A histidine on a β-strand is the most distinctive residue of this site, a polar ring with valine and isoleucine nearby and glycine-containing loops around them. The target is a ubiquitin-like domain-containing protein from Cyprinodon variegatus, possibly a single domain of it.

Target sequence: MIYQIVVLGAKGGDLTIDLCTYQEEMERLTVMNLKQKIAESLTEKAGGECLVRDMRLIFGNKTLEEKKRLLDYGIQHLSRIHMVIPLDGGLLL

The starting design is an 89-residue minibinder that meets the site with its first two helices.

Starting sequence: SNRHRRAFNYLFEILEERKKIFQKIKAEKDRKKALKDVKDNLQVLEDLRDAARAHYKTASPEDKKIGRELLRQLRKLIREARRLRRRLQ

A model of the two together, with the target as the first chain:
Amino acid sequence: MIYQIVVLGAKGGDLTIDLCTYQEEMERLTVMNLKQKIAESLTEKAGGECLVRDMRLIFGNKTLEEKKRLLDYGIQHLSRIHMVIPLDGGLLL
Amino acid sequence: SNRHRRAFNYLFEILEERKKIFQKIKAEKDRKKALKDVKDNLQVLEDLRDAARAHYKTASPEDKKIGRELLRQLRKLIREARRLRRRLQ
Repeated sequence: MIYQIVVLGAKGGDLTIDLCTYQEEMERLTVMNLKQKIAESLTEKAGGECLVRDMRLIFGNKTLEEKKRLLDYGIQHLSRIHMVIPLDGGLLL
Repeated sequence: SNRHRRAFNYLFEILEERKKIFQKIKAEKDRKKALKDVKDNLQVLEDLRDAARAHYKTASPEDKKIGRELLRQLRKLIREARRLRRRLQ
């Protein structure tokens, strides 16, 4: 049972991120944890630097706050999250 | 390069979704819910504006035409959202 989310806005299409395997872990994950996992995935695939501080994540009506948990926003398995980065390139890659 | 053009097009897609959300907020009968939702939507719009500005700085002259229109629409919707927030407070 692998909890995943789908990140929109990456070059080359949607990016599926593996979060964890247990519901207890999922309930503890923060938005900062998610940003770090996204940045790691982008760095591995692109070979470039991705800065967590510049990454903005949007789910539903809200920009996600780093200290909040994913659960606080109702993010579930395969939720679709928009990634917006105001750096040159914007969509990294 | 087409990197900035792709970014502008992506931001336009999100903006179109934000416009639909804003119309739903305007129709919301629960004033407290409408106030909360307009504040949330405004933060998203400001994040889109920040990204559009960053891409605009280094875009080609041709792509800047697209970026200017995106920024014009973002600024307009932000102003409308700020007015609605004020009326609901």

All structures here are predicted, and every effect on binding is computed from them, not measured. Each step changes the incumbent, the best binder design so far, and is compared with it.

## Step 1: position 10

Changing tyrosine 10 to asparagine gives what is expected to be a weaker binder. From helix 1, Tyr10 hydrogen-bonds to the target's His82 and the backbone of Leu8 and Met83, while resting against Leu8, Gly9 and Leu91. The variant has no reliable placement, perhaps because a short amide cannot cover the same surface. The starting design remains the incumbent.

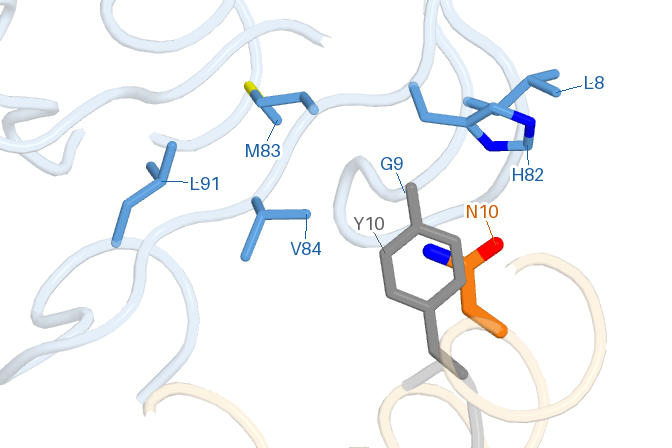
Tyrosine 10 to asparagine near target Leu8, His82 and Met83, with the old side chain gray, the new one orange and target residues blue. These views use one predicted model apiece and draw its polar contacts as dashes; some don't hold up in repeat predictions, and the text doesn't count them.

## Step 2: positions 18 and 41

With arginine 18 to lysine and asparagine 41 to leucine, the design is expected to be a stronger binder. Lys18 on helix 1 keeps arginine's hydrogen bond to the backbone of target Gly60. Leu41 on helix 2 only grazes target Asn61, as asparagine did. These similar contacts leave the gain unexplained, and both changes enter the incumbent.

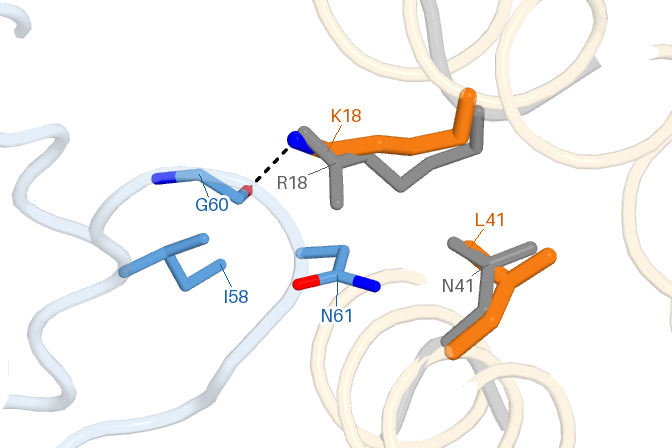
Arginine 18 to lysine and asparagine 41 to leucine, with target Ile58, Gly60 and Asn61.

## Step 3: positions 11 and 55

Leucine 11 to isoleucine, paired with histidine 55 to phenylalanine, is expected to make a much weaker binder. Leu11 lies against target Val84, and His55 on helix 2 brushes target Ile85 and Pro86. The variant cannot be positioned with confidence. Isoleucine's branch near the backbone may fit poorly, or the imidazole may be missed. Neither change is kept.

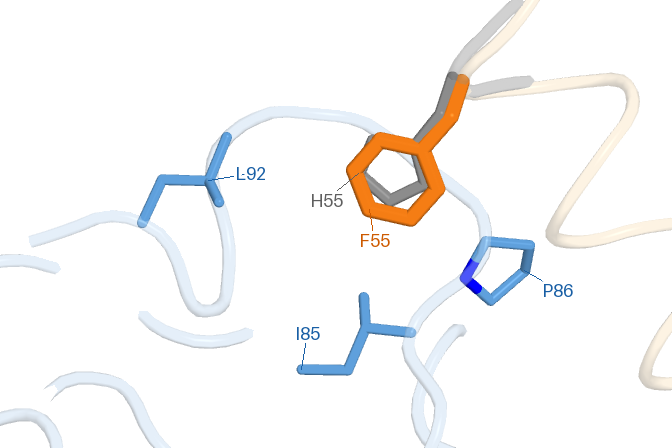
Histidine 55 to phenylalanine beside target Ile85, Pro86 and Leu92.

## Step 4: positions 37 and 44

Aspartate 37 to leucine and valine 44 to phenylalanine together yield what is expected to be a far weaker binder. Asp37 has only a glancing contact with target Asn61, whereas Val44 nestles against target Ile58 and Lys62. No dependable complex emerges. A phenyl ring may crowd the space that valine fills, though the pairing prevents a firm attribution. The incumbent stands.

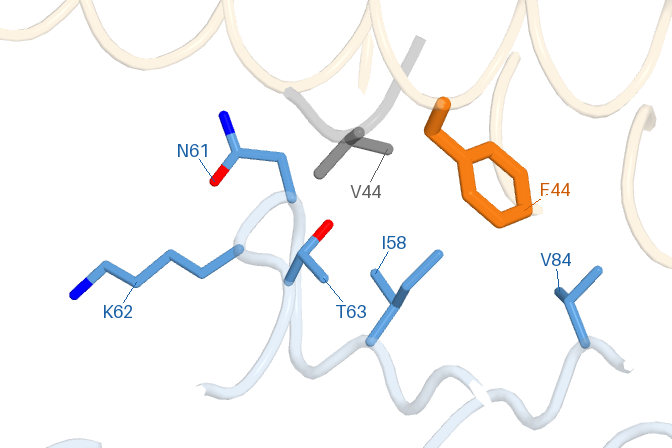
Valine 44 to phenylalanine among target Ile58, Asn61, Lys62 and Thr63.

## Step 5: positions 36 and 51

The variant carrying lysine 36 to isoleucine and alanine 51 to tryptophan is expected to be a much weaker binder. Lys36 sits near the like-charged target Lys62, and Ala51 meets target Pro86. The new binding mode is uncertain. Removing a repulsion would ordinarily help, so suspicion falls on the large indole replacing a methyl group. Both changes are dropped.

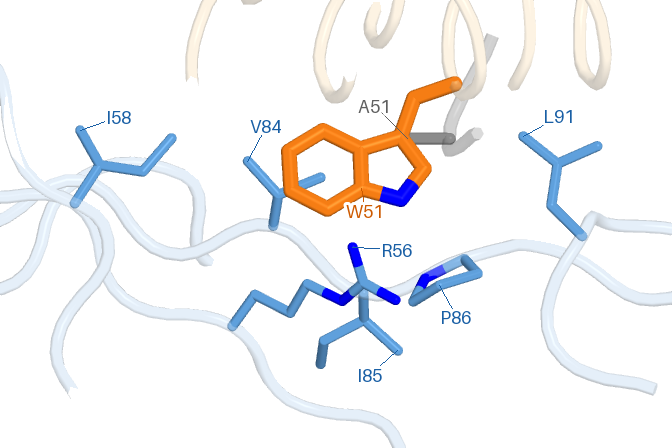
Alanine 51 to tryptophan near target Arg56, Val84 and Pro86.

## Step 6: position 47

After aspartate 47 to glycine, the design is expected to be about as strong a binder as the incumbent. Asp47 forms a salt bridge with target Arg56 and a hydrogen bond with target Thr63, while glycine retains just a faint contact with Arg56. The binder's Arg3 also loses a salt bridge to target Asp88.

New contacts may compensate: binder Gln43 settles against target Thr63, and binder His55 hydrogen-bonds to the backbone of target Ile85. With no net gain, Asp47 stays.

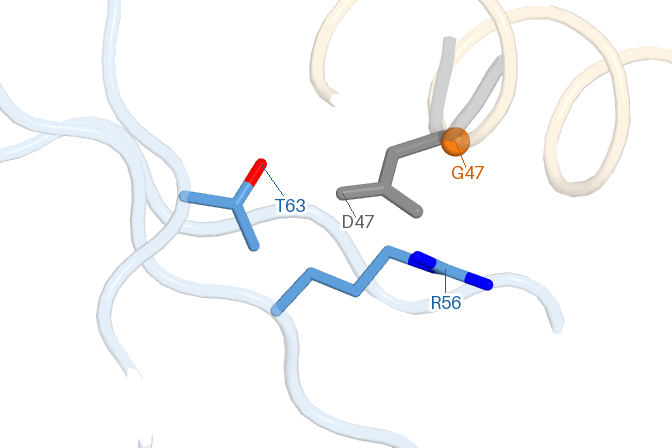
Aspartate 47 to glycine opposite target Arg56 and Thr63.

## Step 7: positions 10 and 57

Combining tyrosine 10 to asparagine with lysine 57 to arginine produces what is expected to be a stronger binder. Asn10 preserves the hydrogen bond to the backbone of target Met83 but gives up tyrosine's contacts with target Leu8, Gly9 and His82. Neither residue at binder position 57 touches the target consistently. Elsewhere, binder Asp40 gains contact with target Asn61 and His55 bonds to the target Ile85 backbone, while Arg3 loses its salt bridge to target Asp88.

The same asparagine fared poorly in step 1, so its effect appears to depend on context, which now includes Lys18, Leu41 and Arg57. Neither change can be credited alone, and both are carried forward.

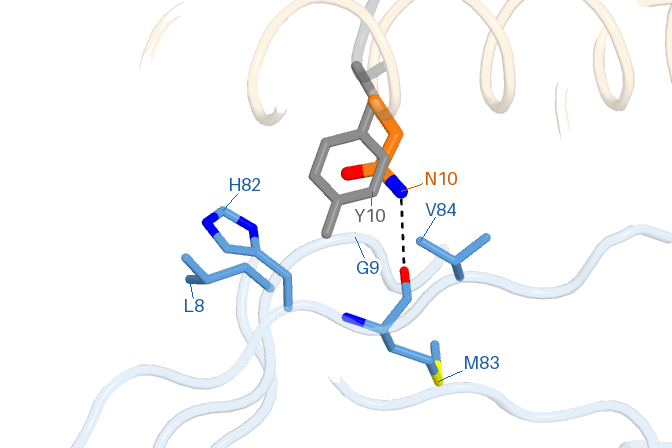
Tyrosine 10 to asparagine with target Leu8, Gly9, His82, Met83 and Val84.

## Step 8: position 55

Histidine 55 to alanine is expected to leave a weaker binder. His55 hydrogen-bonds to the backbone of target Ile85 and leans on Pro86, whereas alanine touches target Leu87. The binder's His4 and Ala7 also pick up that leucine, but its Ala51 and Ala54 lose target Pro86. This suggests that the histidine holds the target's C-terminal loop against helix 2. The incumbent keeps it.

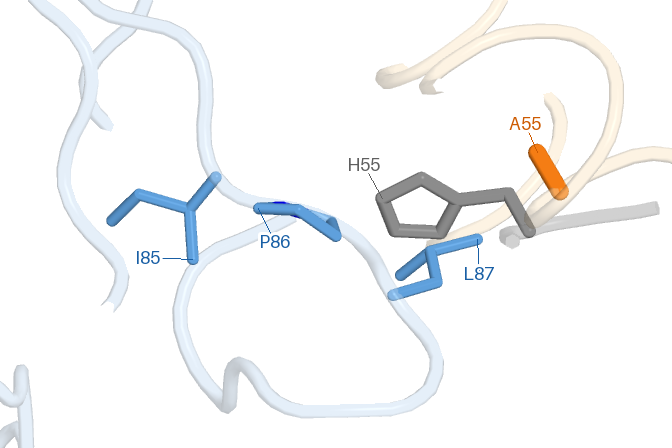
Histidine 55 to alanine alongside target Ile85, Pro86 and Leu87.

## Step 9: positions 40 and 55

A design with aspartate 40 to glutamine and histidine 55 to tyrosine is expected to be a far weaker binder. Asp40 rests against target Asn61 and Lys62, and His55 secures the target Ile85 backbone. The variant finds no convincing position. Glutamine removes a negative charge beside a lysine, and tyrosine's hydroxyl may reach too far to replace histidine's bond. Neither is retained.

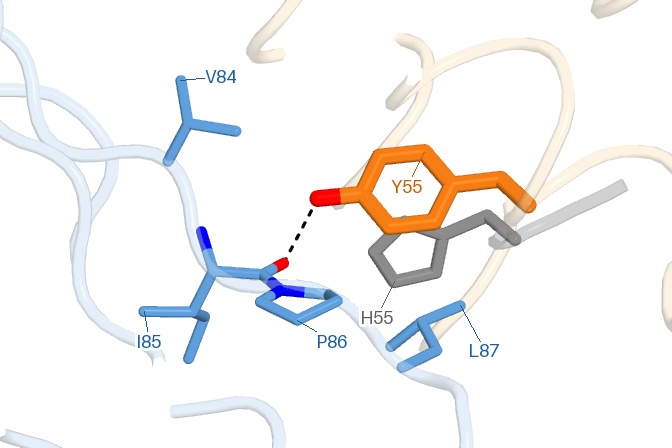
Histidine 55 to tyrosine next to target Val84, Ile85, Pro86 and Leu87.

## Step 10: positions 17 and 41

Glutamate 17 to arginine plus leucine 41 to phenylalanine is expected to give a much weaker binder. Glu17 on helix 1 lies against target His82 and hydrogen-bonds to it, while Leu41 skims target Asn61. The resulting complex is poorly defined. Reversing the charge plausibly breaks the histidine pairing, although the added bulk at position 41 could also matter. The incumbent is unchanged.

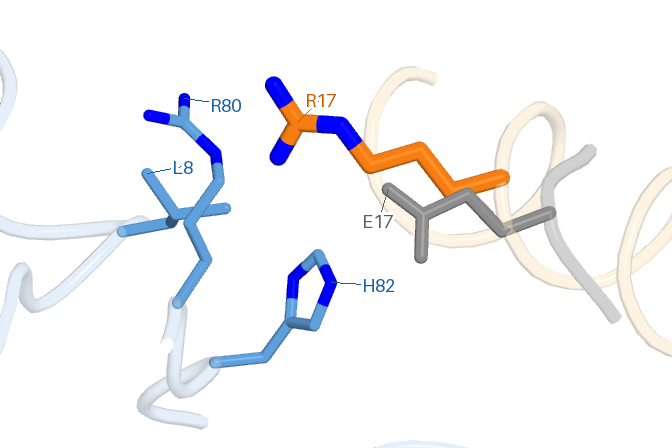
Glutamate 17 to arginine near target Leu8, Arg80 and His82.

## Step 11: positions 14 and 40

When isoleucine 14 to tyrosine accompanies aspartate 40 to serine, the result is expected to be a far weaker binder. Ile14 presses against target His82, and Asp40 against target Asn61 and Lys62. No trustworthy arrangement replaces these contacts. Tyrosine may be too large beside the histidine, and serine offers the lysine no countercharge. The pair is discarded.

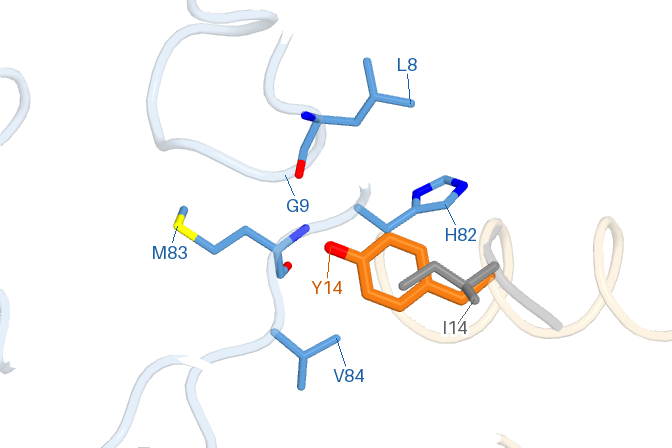
Isoleucine 14 to tyrosine, overlaid on the earlier design's pose, with target Leu8, His82 and Val84.

## Step 12: positions 3 and 40

Arginine 3 to lysine with aspartate 40 to leucine is expected to make a much weaker binder. The variant's placement is unresolved. Arg3 has no lasting target contact in the incumbent and lysine conserves its charge, so losing the carboxylate beside target Lys62 is the likelier cause. Glutamine, serine and leucine at position 40 all fit that reading, though none is tried alone. Both original residues stay.

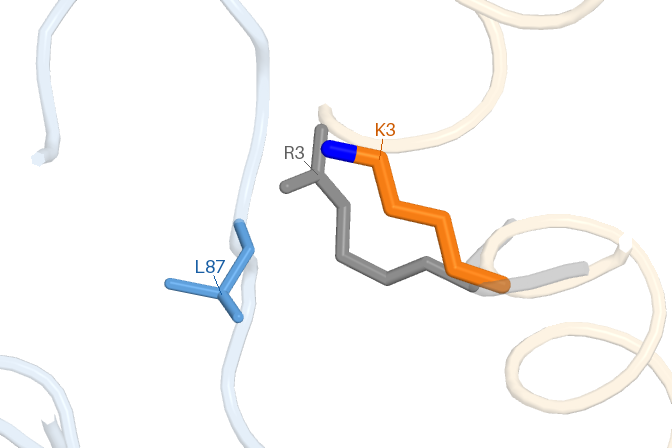
Arginine 3 to lysine, superimposed on the earlier design's pose, with target Leu87.

## Step 13: positions 14 and 43

The pairing of isoleucine 14 to tyrosine and glutamine 43 to threonine is expected to be a far weaker binder. Ile14 adjoins target His82, whereas Gln43 only just reaches target Thr63. The variant has no settled position. Tyr14 is shared with step 11, which strengthens the inference that its ring does not fit, without isolating it. Neither change goes forward.

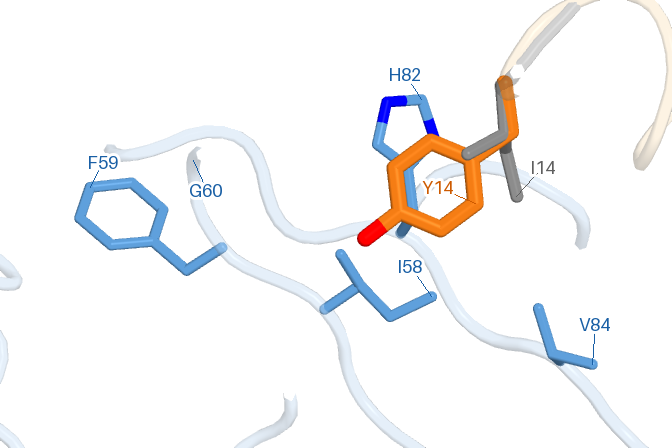
Isoleucine 14 to tyrosine, placed on the earlier design's pose, with target Ile58, Gly60, His82 and Val84.

## Step 14: positions 6 and 21

Making arginine 6 to lysine and isoleucine 21 to threonine leaves what is expected to be a weaker binder. On helix 1, Arg6 lies against target Lys11 despite their like charges, and Ile21 against target Asn61. Both replacements make only marginal contact, and binder Val44 loses Asn61 too. The smaller side chains seem to loosen the fit, and the incumbent holds.

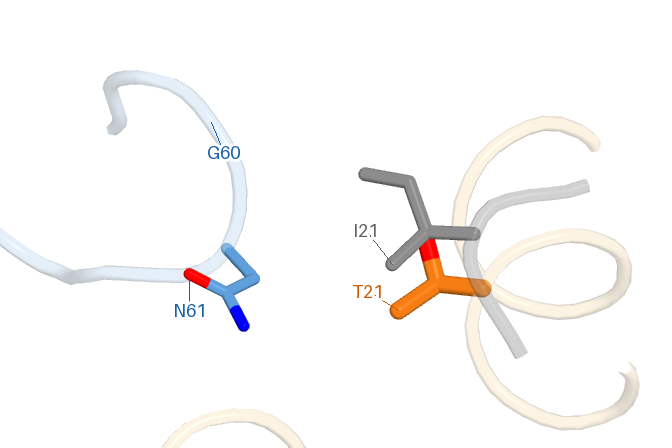
Isoleucine 21 to threonine beside target Gly60 and Asn61.

## Step 15: positions 43 and 44

Glutamine 43 to phenylalanine and valine 44 to alanine are expected to produce a much weaker binder. Gln43 is peripheral, near target Thr63, but Val44 fits against target Ile58, Asn61 and Lys62. The variant cannot be reliably placed. Alanine may underfill a space that phenylalanine overfills in step 4, although both come with another change. The pair is set aside.

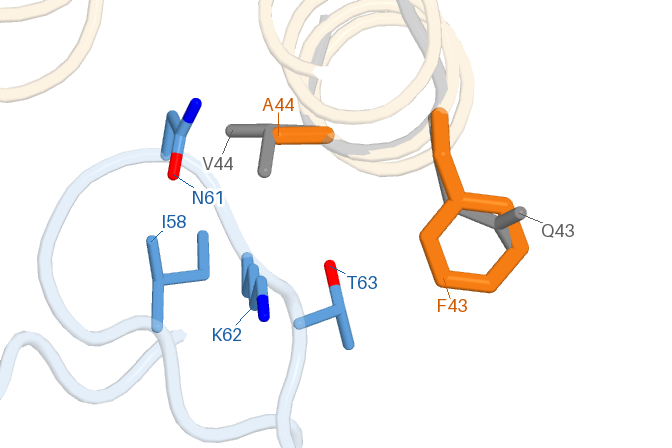
Glutamine 43 to phenylalanine and valine 44 to alanine, overlaid on the earlier design's pose, with target Ile58, Asn61, Lys62 and Thr63.

## Step 16: positions 47 and 48

With aspartate 47 to alanine and leucine 48 to methionine, the design is expected to be a far weaker binder. Asp47 bonds to target Arg56 and Thr63, and Leu48 lightly contacts target Ile58 and Val84. The modelled complex is uncertain. Since glycine at 47 is tolerated in step 6, the lost salt bridge alone is a doubtful explanation, and methionine or the newer background may contribute. Neither change is adopted.

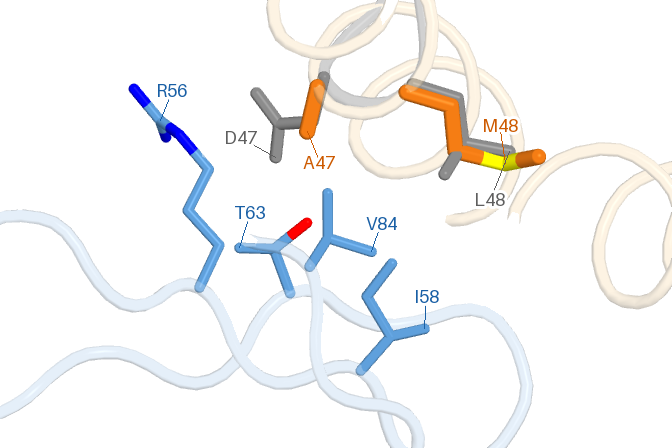
Aspartate 47 to alanine and leucine 48 to methionine, with target Arg56, Ile58, Thr63 and Val84.

## Step 17: position 18

Lysine 18 to glutamine gives what is expected to be a much stronger binder. Gln18 maintains the hydrogen bond to the backbone of target Gly60, and binder Ile21 now rests against that glycine as well. A shorter, neutral donor may let helix 1 sit closer to the loop, though the small shift in contacts does not fully explain so large a gain. Gln18 joins the incumbent.

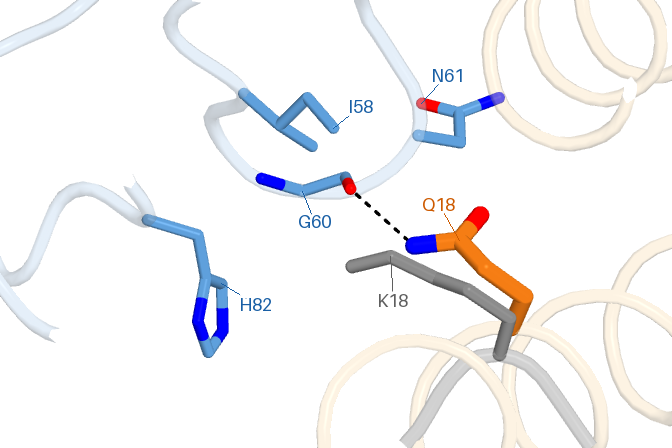
Lysine 18 to glutamine with target Ile58, Gly60, Asn61 and His82.

## What the target wants

The best design overall carries tyrosine 10 to asparagine, arginine 18 to glutamine, asparagine 41 to leucine and lysine 57 to arginine. Its interface is confidently predicted, and it is expected to be a much stronger binder than the starting design.

Final sequence: SNRHRRAFNNLFEILEEQKKIFQKIKAEKDRKKALKDVKDLLQVLEDLRDAARAHYRTASPEDKKIGRELLRQLRKLIREARRLRRRLQ

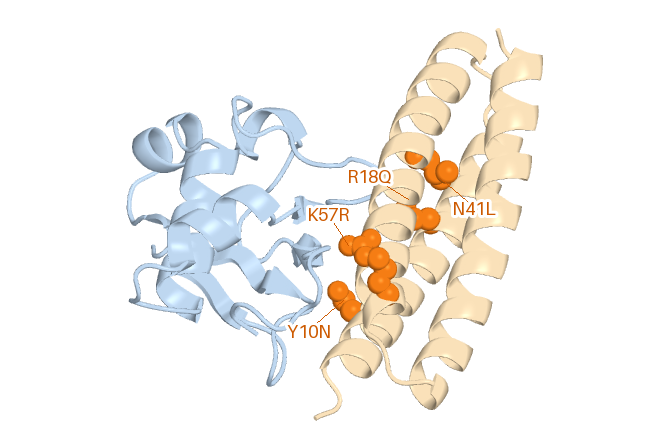
The whole final complex, with the target pale blue, the binder pale orange and side chains that differ from the start as orange spheres.

The predictions favor polar side chains that reach the target's backbone: binder Gln18 to Gly60, His55 to Ile85 and Leu87, and, in this background, Asn10 to Met83. Single changes support the glutamine and histidine directly.

They also favor keeping aliphatic side chains at their present sizes, although this evidence comes from paired changes. Binder Leu11 meets target Val84, Ile14 meets Ile58 and His82, and Ala51 meets Pro86. Binder Ile21 and Val44 flank the target loop from Gly60 to Lys62.

Acidic residues appear to suit binder position 17, facing target His82, and position 40, which forms a salt bridge with target Lys62 in the final model. Binder Asp47 pairs with target Arg56 but seems more dispensable.

The changes to avoid, on these predictions, are large aromatic rings at binder positions 14, 44, 51 and 55, smaller side chains at 21, 44 and 55, and loss of the negative charge at 17 or 40.